Reshaping a nanobody interface against an ArsR family regulator

This site on an ArsR family transcriptional regulator from Bacillales poses a mixed chemical problem. Leucine, valine and phenylalanine lie among lysine, aspartate, glutamine and histidine, so a binder must cover greasy surface without stranding polar groups. Every structure and binding outcome here was computed from a model of the interface, and none was measured.

Target: MDSSAPKHDVFQAIADPTRRKLLQLLADQELPVTVISGHFPMSRTAVSKHLRILAEAGLVKDRKIGREVRYRLDPDPLLELKRWLAYYDRYWDNKLSMLQHYVESSGDSGRSEGNVGMQEQSDSSEE

Starting nanobody: DVQLVESGGGLVQPGGSLRLSCAASESITKIGIMAWYRQGPGEQRELVAVIWTFGDNDYADSVKGRFTISRDNAKNMVYLLMSNLRPEDTAVYYCNREPTGPWGQGTQVTVSS

Computed backbone of the complex, before any changes:
């Protein structure tokens, strides 16, 4: 009995490299399992097991059309991952550099040289 | 429409090496997943290697350890480095944007002594 197996845990579902690849493949369109499995060096049965795990986590949806099963990405559970990562954004947010830039542009000069000129290009250079 | 042009094929002796190139008409960072396939005489097209947007590359068992797929995003190029070539590797090689194409015209690789 697998009483300890988490059945809806998004983190467990994406921990496997094959399952992350399956999500990439389904990012833009719904595909039948026969097409999906052709991109992997493994059996259709093995691919189907991975797809079932993703479906149990809500990351893909299946539907039957005739004798064909097709899969489509459902991105909603990825929001949990996004929120989880957001807590750690402080390590990559250059907030100190942003504050120094603000001080420089207002004349309160700190001396971060975030190279104010670079700022122009970061704005998609509306110009 | 993305257009793909394969090149780099040729005649090579067993044990030799070739590097195939696939030039894309658009940015390959937007193309996403790319693959190499091959089709030998009278055979169906078979997957050789896949390069994913994220994750390790995948290879058919018959070429694992001998072939390496790679990309250069700045040049919009995908490569297949083929080493230790064998007569069984003789085929027309195609690059492809997954999952739905398009296909290039292919480049012939012939391995014979």
């Amino acid at each position: 009995m697998d009483s300890s197996a988490p059945k809806h845990d998004v983190f467990q579902a994406i921990a496997d490299p094959t399952r992350r690849k399956l999500l990439q493949l389904l990012a833009d369109q719904e595909l039948p399992v026969t097409v999906i499995s052709g991109h992997f060096p493994m059996s259709r049965t093995a691919v189907s097991k991975h797809l079932r795990i993703l479906a149990e986590a809500g990351l893909v949806k299946d539907r039957k059309i005739g004798r064909e099963v097709r899969y489509r990405l459902d991105p909603d559970p990825l929001l949990e991952l996004k929120r989880w990562l957001a807590y750690y954004d402080r390590y990559w947010d250059n907030k100190l550099s942003m504050l120094q830039h603000y001080v420089e542009s207002s004349g309160d000069s700190g001396r971060s040289e975030g190279n104010v000129g670079m700022q122009e290009q970061s704005d998609s250079s509306e110009e | 429409d993305v257009q793909l042009v394969e090149s780099g094929g040729g005649l090579v002796q067993p044990g030799g090496s070739l590097r195939l190139s696939c030039a894309a008409s658009e940015s390959i960072t937007k193309i996403g997943i790319m693959a190499w396939y091959r089709q030998g005489p009278g055979e169906q097209r078979e997957l050789v290697a896949v390069i994913w947007t994220f994750g390790d590359n995948d290879y058919a068992d018959s070429v694992k350890g001998r072939f390496t797929i790679s990309r250069d995003n700045a040049k919009n190029m995908v490569y297949l480095l083929m080493s230790n070539l064998r007569p069984e590797d003789t085929a027309v090689y195609y690059c492809n944007r997954e999952p739905t194409g398009p296909w290039g015209q292919g480049t012939q690789v012939t391995v014979s002594s």

Residues are numbered sequentially along each chain, not by an antibody scheme. Initially, the binder's CDR2 lay against target K21, Q24 and F40, CDR1 met Q24 and L25, and CDR3 reached L25, Q29, L31 and H39. Each round was made from, and compared with, the best design so far, called the parent.

Round 1 made P99G in CDR3, and predicted affinity rose. The proline had rested on target L25, Q29 and L31, whereas glycine only grazed H39. Binder E98 lost its hold on H39, but binder Y37 gained a hydrogen bond to the target's G38 backbone, and binder W52 and R97 engaged H39. Glycine's flexibility may have allowed this rearrangement. The substitution was kept.

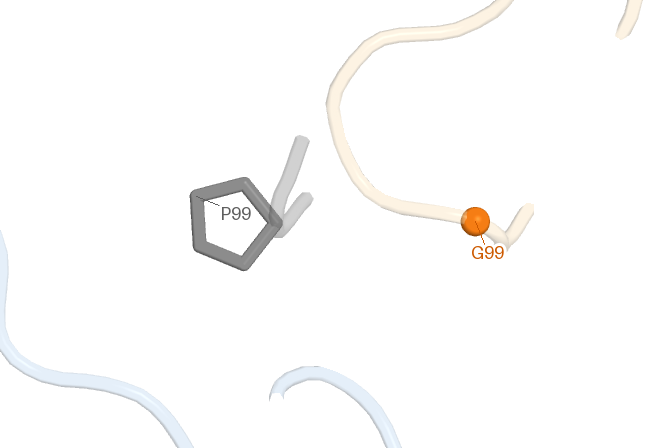
P99G is shown with the old side chain gray and the new residue orange; target residues, blue in other close-ups, are too distant to appear. Throughout, dashed lines are the polar contacts of just the one model drawn; only those that persist from model to model count as bonds in the text.

Round 2 tried W52Y in CDR2 and scored far below the parent. The tryptophan had spanned target K21, Q24, H39 and F40, and the variant could not be placed reliably. A smaller ring perhaps covered too little in this setting.

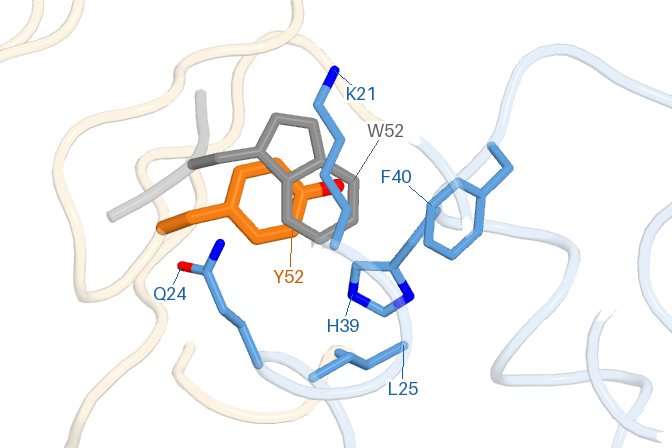
W52Y is shown with target K21, Q24, L25, H39 and F40.

With I31R/T53P in round 3, predicted affinity rose. In CDR2, P53 packed against target Q24 where threonine had made a backbone hydrogen bond, while CDR1 position 31 had no stable contact before or after. Proline may have stiffened the loop usefully, though neither substitution was tested alone. Both were carried forward.

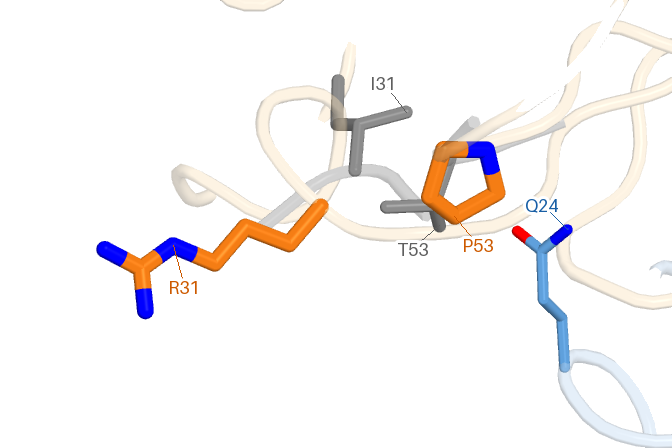
T53P and I31R appear with target Q24.

Round 4 combined D56N/Y59E/E98R/T100V and scored below the parent. The CDR2 substitutions at 56 and 59 left their contacts unchanged. In CDR3, V100 settled against target V35, but R98 lacked the glutamate's hydrogen bond to target Q29, one possible reason for the decline.

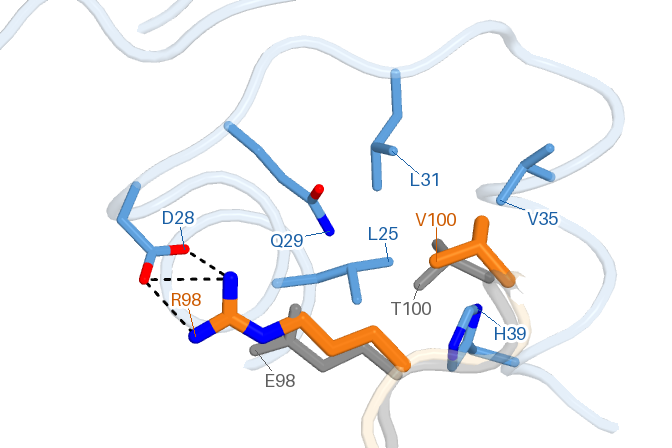
E98R and T100V are drawn near target Q29, V35 and H39.

In round 5, W52Y/F54L made predicted affinity fall sharply. Y52 lay against target K21 and Q24 but gave up the tryptophan's contacts with H39 and F40, and binder L47 and D58 left target P41. Nearby in CDR2, L54 held Q24 as phenylalanine had, which suggests position 52 was the trouble.

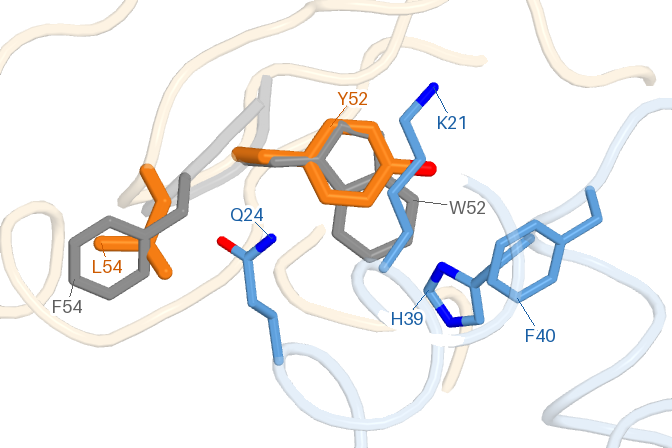
W52Y and F54L appear beside target K21, Q24, H39 and F40.

Round 6, V50T/W52Y, scored far below the parent. V50 in CDR2 had only brushed target H39, so disturbing the tryptophan's broad packing seems the likelier cause, but no dependable complex emerged to inspect.

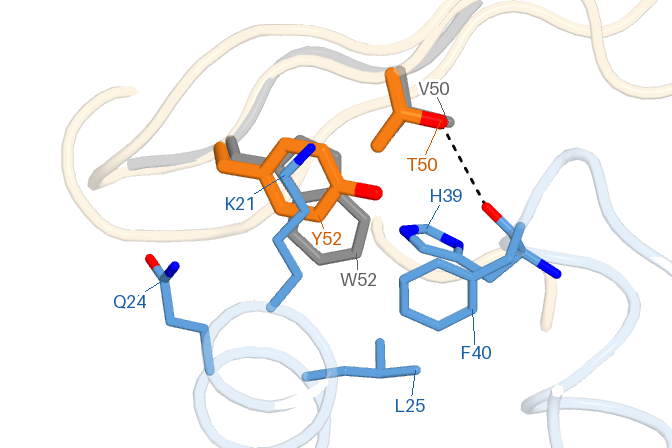
W52Y and V50T are shown near target K21, H39 and F40.

Round 7 introduced W52P/P53L, and predicted affinity fell steeply. The substitutions removed both the aromatic ring on target K21, H39 and F40 and the proline on Q24. Moving a proline may also have distorted CDR2, although the binding mode remained uncertain.

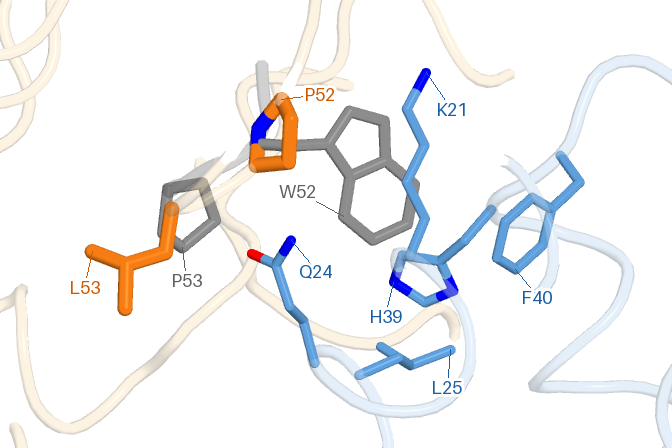
W52P and P53L are drawn with target K21, Q24, L25, H39 and F40.

I33V/W52Y/F54L/D58N, in round 8, scored far below the parent. Y52 again missed target H39 and F40, and V33 in CDR1 kept L25 but lost Q24. In CDR2, neutral N58 hydrogen-bonded to target K21 and the H39 backbone in place of the aspartate's salt bridge to K21, which may have added to the cost.

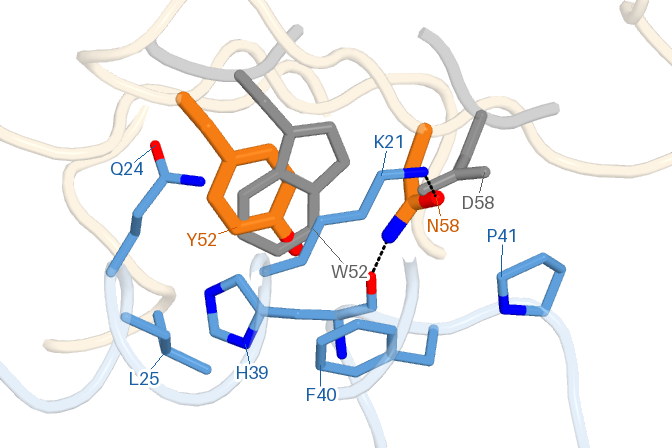
W52Y and D58N appear near target K21, H39, F40 and P41.

Round 9 tested G32S/W52Y/F54L, and predicted affinity dropped a long way. The binder shifted on the target, S32 in CDR1 found no lasting partner, and Y52 lacked the packing on target H39 and F40. Hydrogen bonds from binder Y37 to target G38 and binder D56 to target K21 also disappeared.

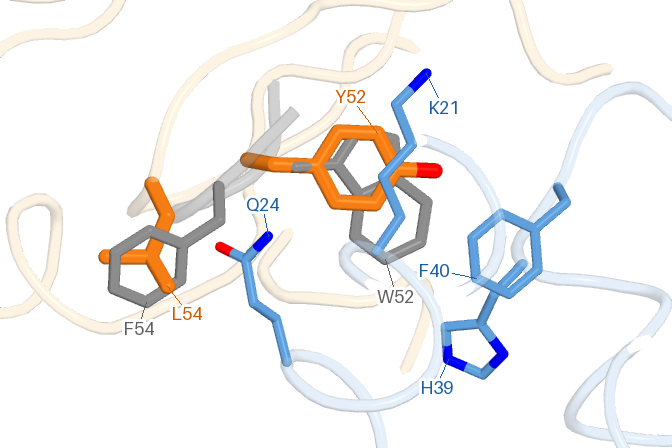
W52Y and F54L are shown with target K21, Q24, H39 and F40.

Round 10 made W52D/P53T, which scored far below the parent and gave no trustworthy binding mode. Position 53 reverted to threonine, while a small, charged aspartate replaced the ring on target K21, H39 and F40. Aspartate is costly to bury and probably could not supply that packing.

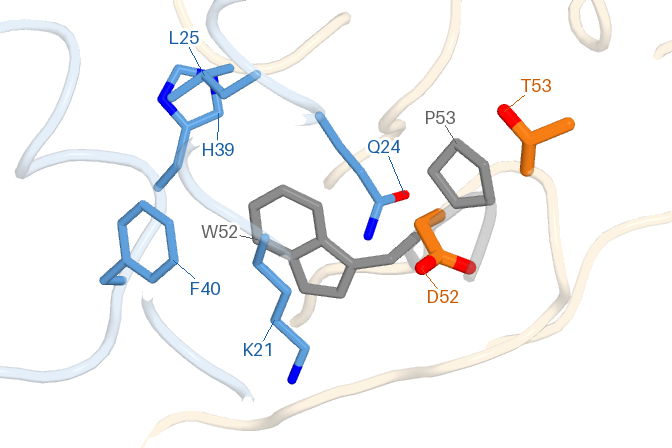
W52D and P53T are drawn near target K21, Q24, H39 and F40.

In round 11, G32S/I33V/E98V raised predicted affinity. S32 hydrogen-bonded to target D28, where glycine had made no stable contact, and V33 retained Q24 and L25. In CDR3, E98 had hydrogen-bonded to target Q29 and H39; V98 instead packed against L25 and H39 and made a backbone hydrogen bond to Q29. Binder R97 gained a salt bridge to D28 and binder Y37 switched from G38 to H39, although framework L47 lost target F40 and P41. Nonpolar cover for L25 and polar partners for D28 plausibly helped together. This design became the parent.

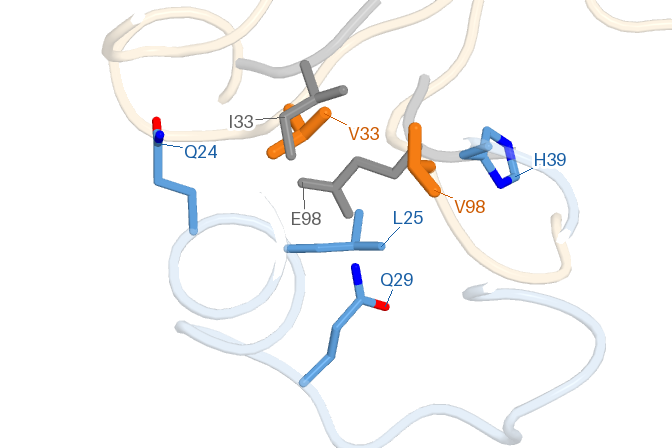
E98V and I33V appear with target Q24, L25, Q29 and H39.

Round 12, S32T/F54M/R97K, left predicted affinity about level. T32 lost the hydrogen bond to target D28, but K97 preserved the salt bridge there, M54 held target Q24 as before, and binder W52 added packing on Q24. Similar side chains apparently did similar jobs, and the parent was retained.

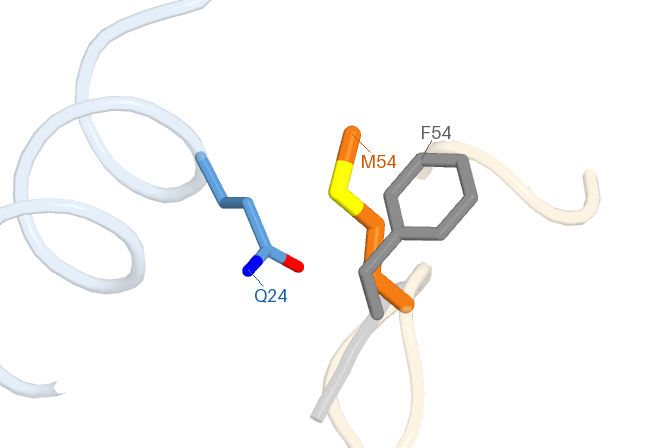
F54M is shown beside target Q24.

With S32T/F54D/D58E in round 13, predicted affinity fell sharply, and the complex could not be modelled with confidence. Since S32T had been tolerated in the previous combination, suspicion falls on the new charge where F54 had covered target Q24, or on the longer acid where D58 had paired with target K21.

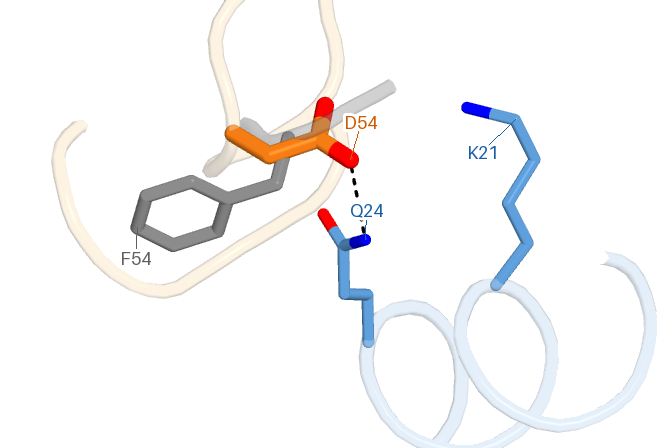
F54D is drawn with target K21 and Q24.

Round 14 tested V50T alone and scored below the parent. Threonine, like valine, only skimmed target H39. Binder D56 lost its backbone hydrogen bond to target K21, while binder W52 and R97 gained packing on Q24 and Q29, respectively. These mixed changes do not clearly explain the result.

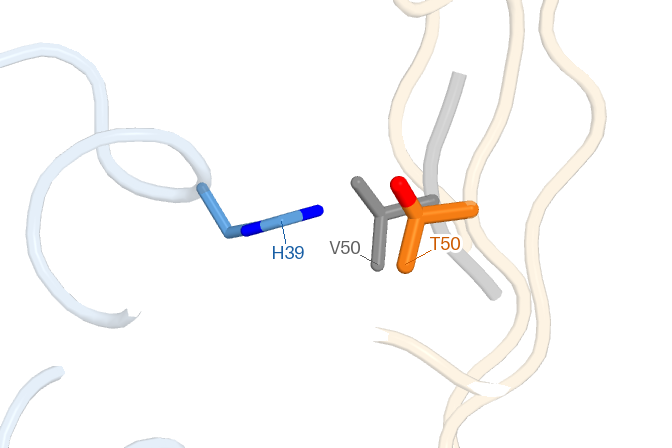
V50T appears beside target H39.

Round 15 combined V50T/W52Y/F54L/N57D, and predicted affinity rose. Where tryptophan had lain on target K21 and F40, Y52 packed against K21 and Q24 and hydrogen-bonded to H39. T50 now pressed on H39, L54 kept Q24, and CDR2 position 57 still had no stable contact. Binder D56 exchanged its hydrogen bond to K21 for packing, R97 reached Q29, and Y37 lost its bond to H39.

All four substitutions entered the parent, although every earlier Y52 variant had scored poorly and V50T alone had lowered predicted affinity. The round 11 changes, perhaps with T50 or D57, may have positioned the tyrosine hydroxyl to meet H39. No variant isolated the cause.

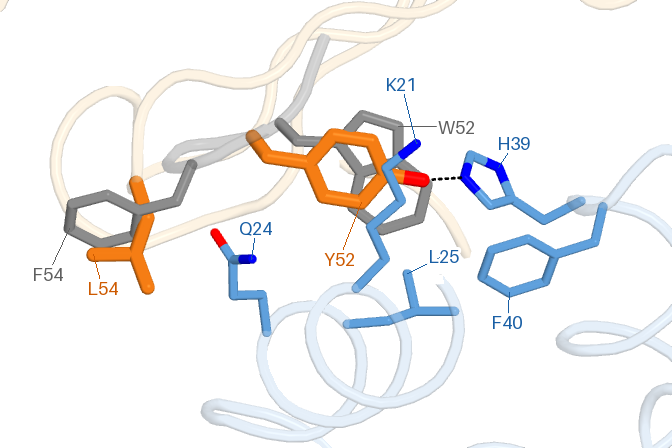
W52Y and F54L are drawn with target K21, Q24, L25, H39 and F40.

G99L, in round 16, scored below the parent. The CDR3 glycine had lightly touched target Q29, L31 and V35. Leucine packed against V35, but binder R97 lost its contact with Q29. Backbone freedom may have been worth more here than added bulk.

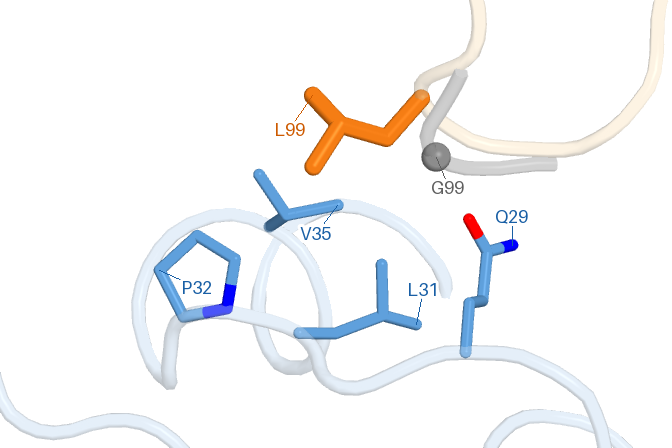
G99L is shown with target Q29, L31, P32 and V35.

Round 17 tried Y52R/L54Y, and predicted affinity fell steeply, with no reliable placement of the binder. Arginine may have been repelled by target K21 while failing to replace the tyrosine's fit against Q24 and H39. The larger residue at 54 could also have crowded Q24.

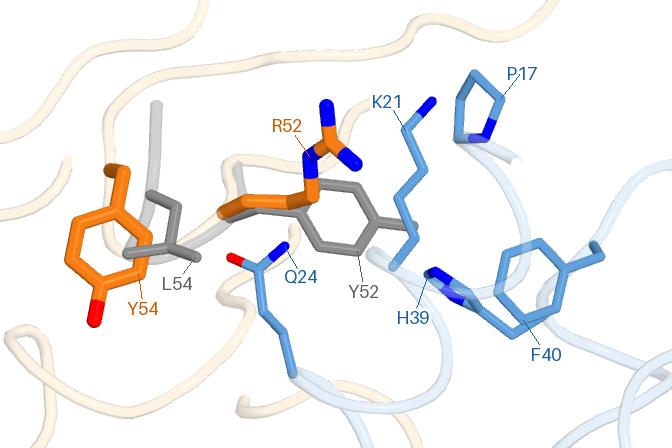
Y52R and L54Y appear near target K21, Q24, H39 and F40.

Round 18, S32T/V33F/Y52D/V98P, scored far below the parent. It altered the serine bonded to target D28, both valines on L25 and the ring on K21 and Q24. Crowding, lost aromatic packing or a constrained CDR3 could each have contributed, but no credible complex was available to distinguish them.

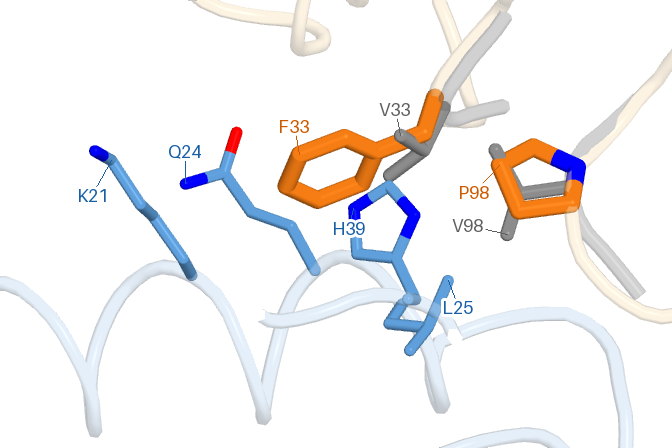
V33F and V98P are drawn with target K21, Q24, L25 and H39.

The best design was the one from round 15, with predicted affinity far above the start and a confidently modelled interface. It carried I31R/G32S/I33V/V50T/W52Y/T53P/F54L/N57D/E98V/P99G.

Final nanobody: DVQLVESGGGLVQPGGSLRLSCAASESITKRSVMAWYRQGPGEQRELVATIYPLGDDDYADSVKGRFTISRDNAKNMVYLLMSNLRPEDTAVYYCNRVGTGPWGQGTQVTVSS

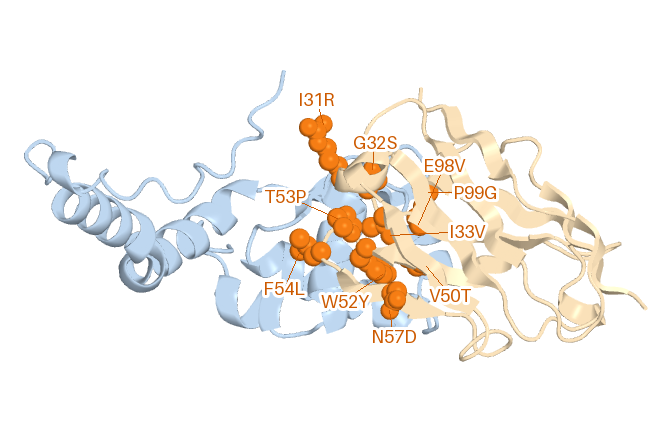
The whole final complex is shown with the target pale blue, the binder pale orange and the side chains that differ from the start as orange spheres.

The predictions favor an aromatic residue at binder position 52, against target K21. Tryptophan served in several backgrounds, whereas tyrosine scored well only alongside T50, L54, D57 and the round 11 substitutions, where it hydrogen-bonded to target H39. Around that ring, they favor proline at 53 and a nonpolar side chain at 54 on target Q24, compact valines at 33 and 98 over target L25, and glycine at 99.

The target's charges were best met by binder D58 opposite K21, and by S32 and a positive residue at 97 opposite D28. The predictions disfavor leucine at 99 and combinations that put a charge or proline at 52 or an acid at 54. They also caution against judging a substitution apart from its neighbours.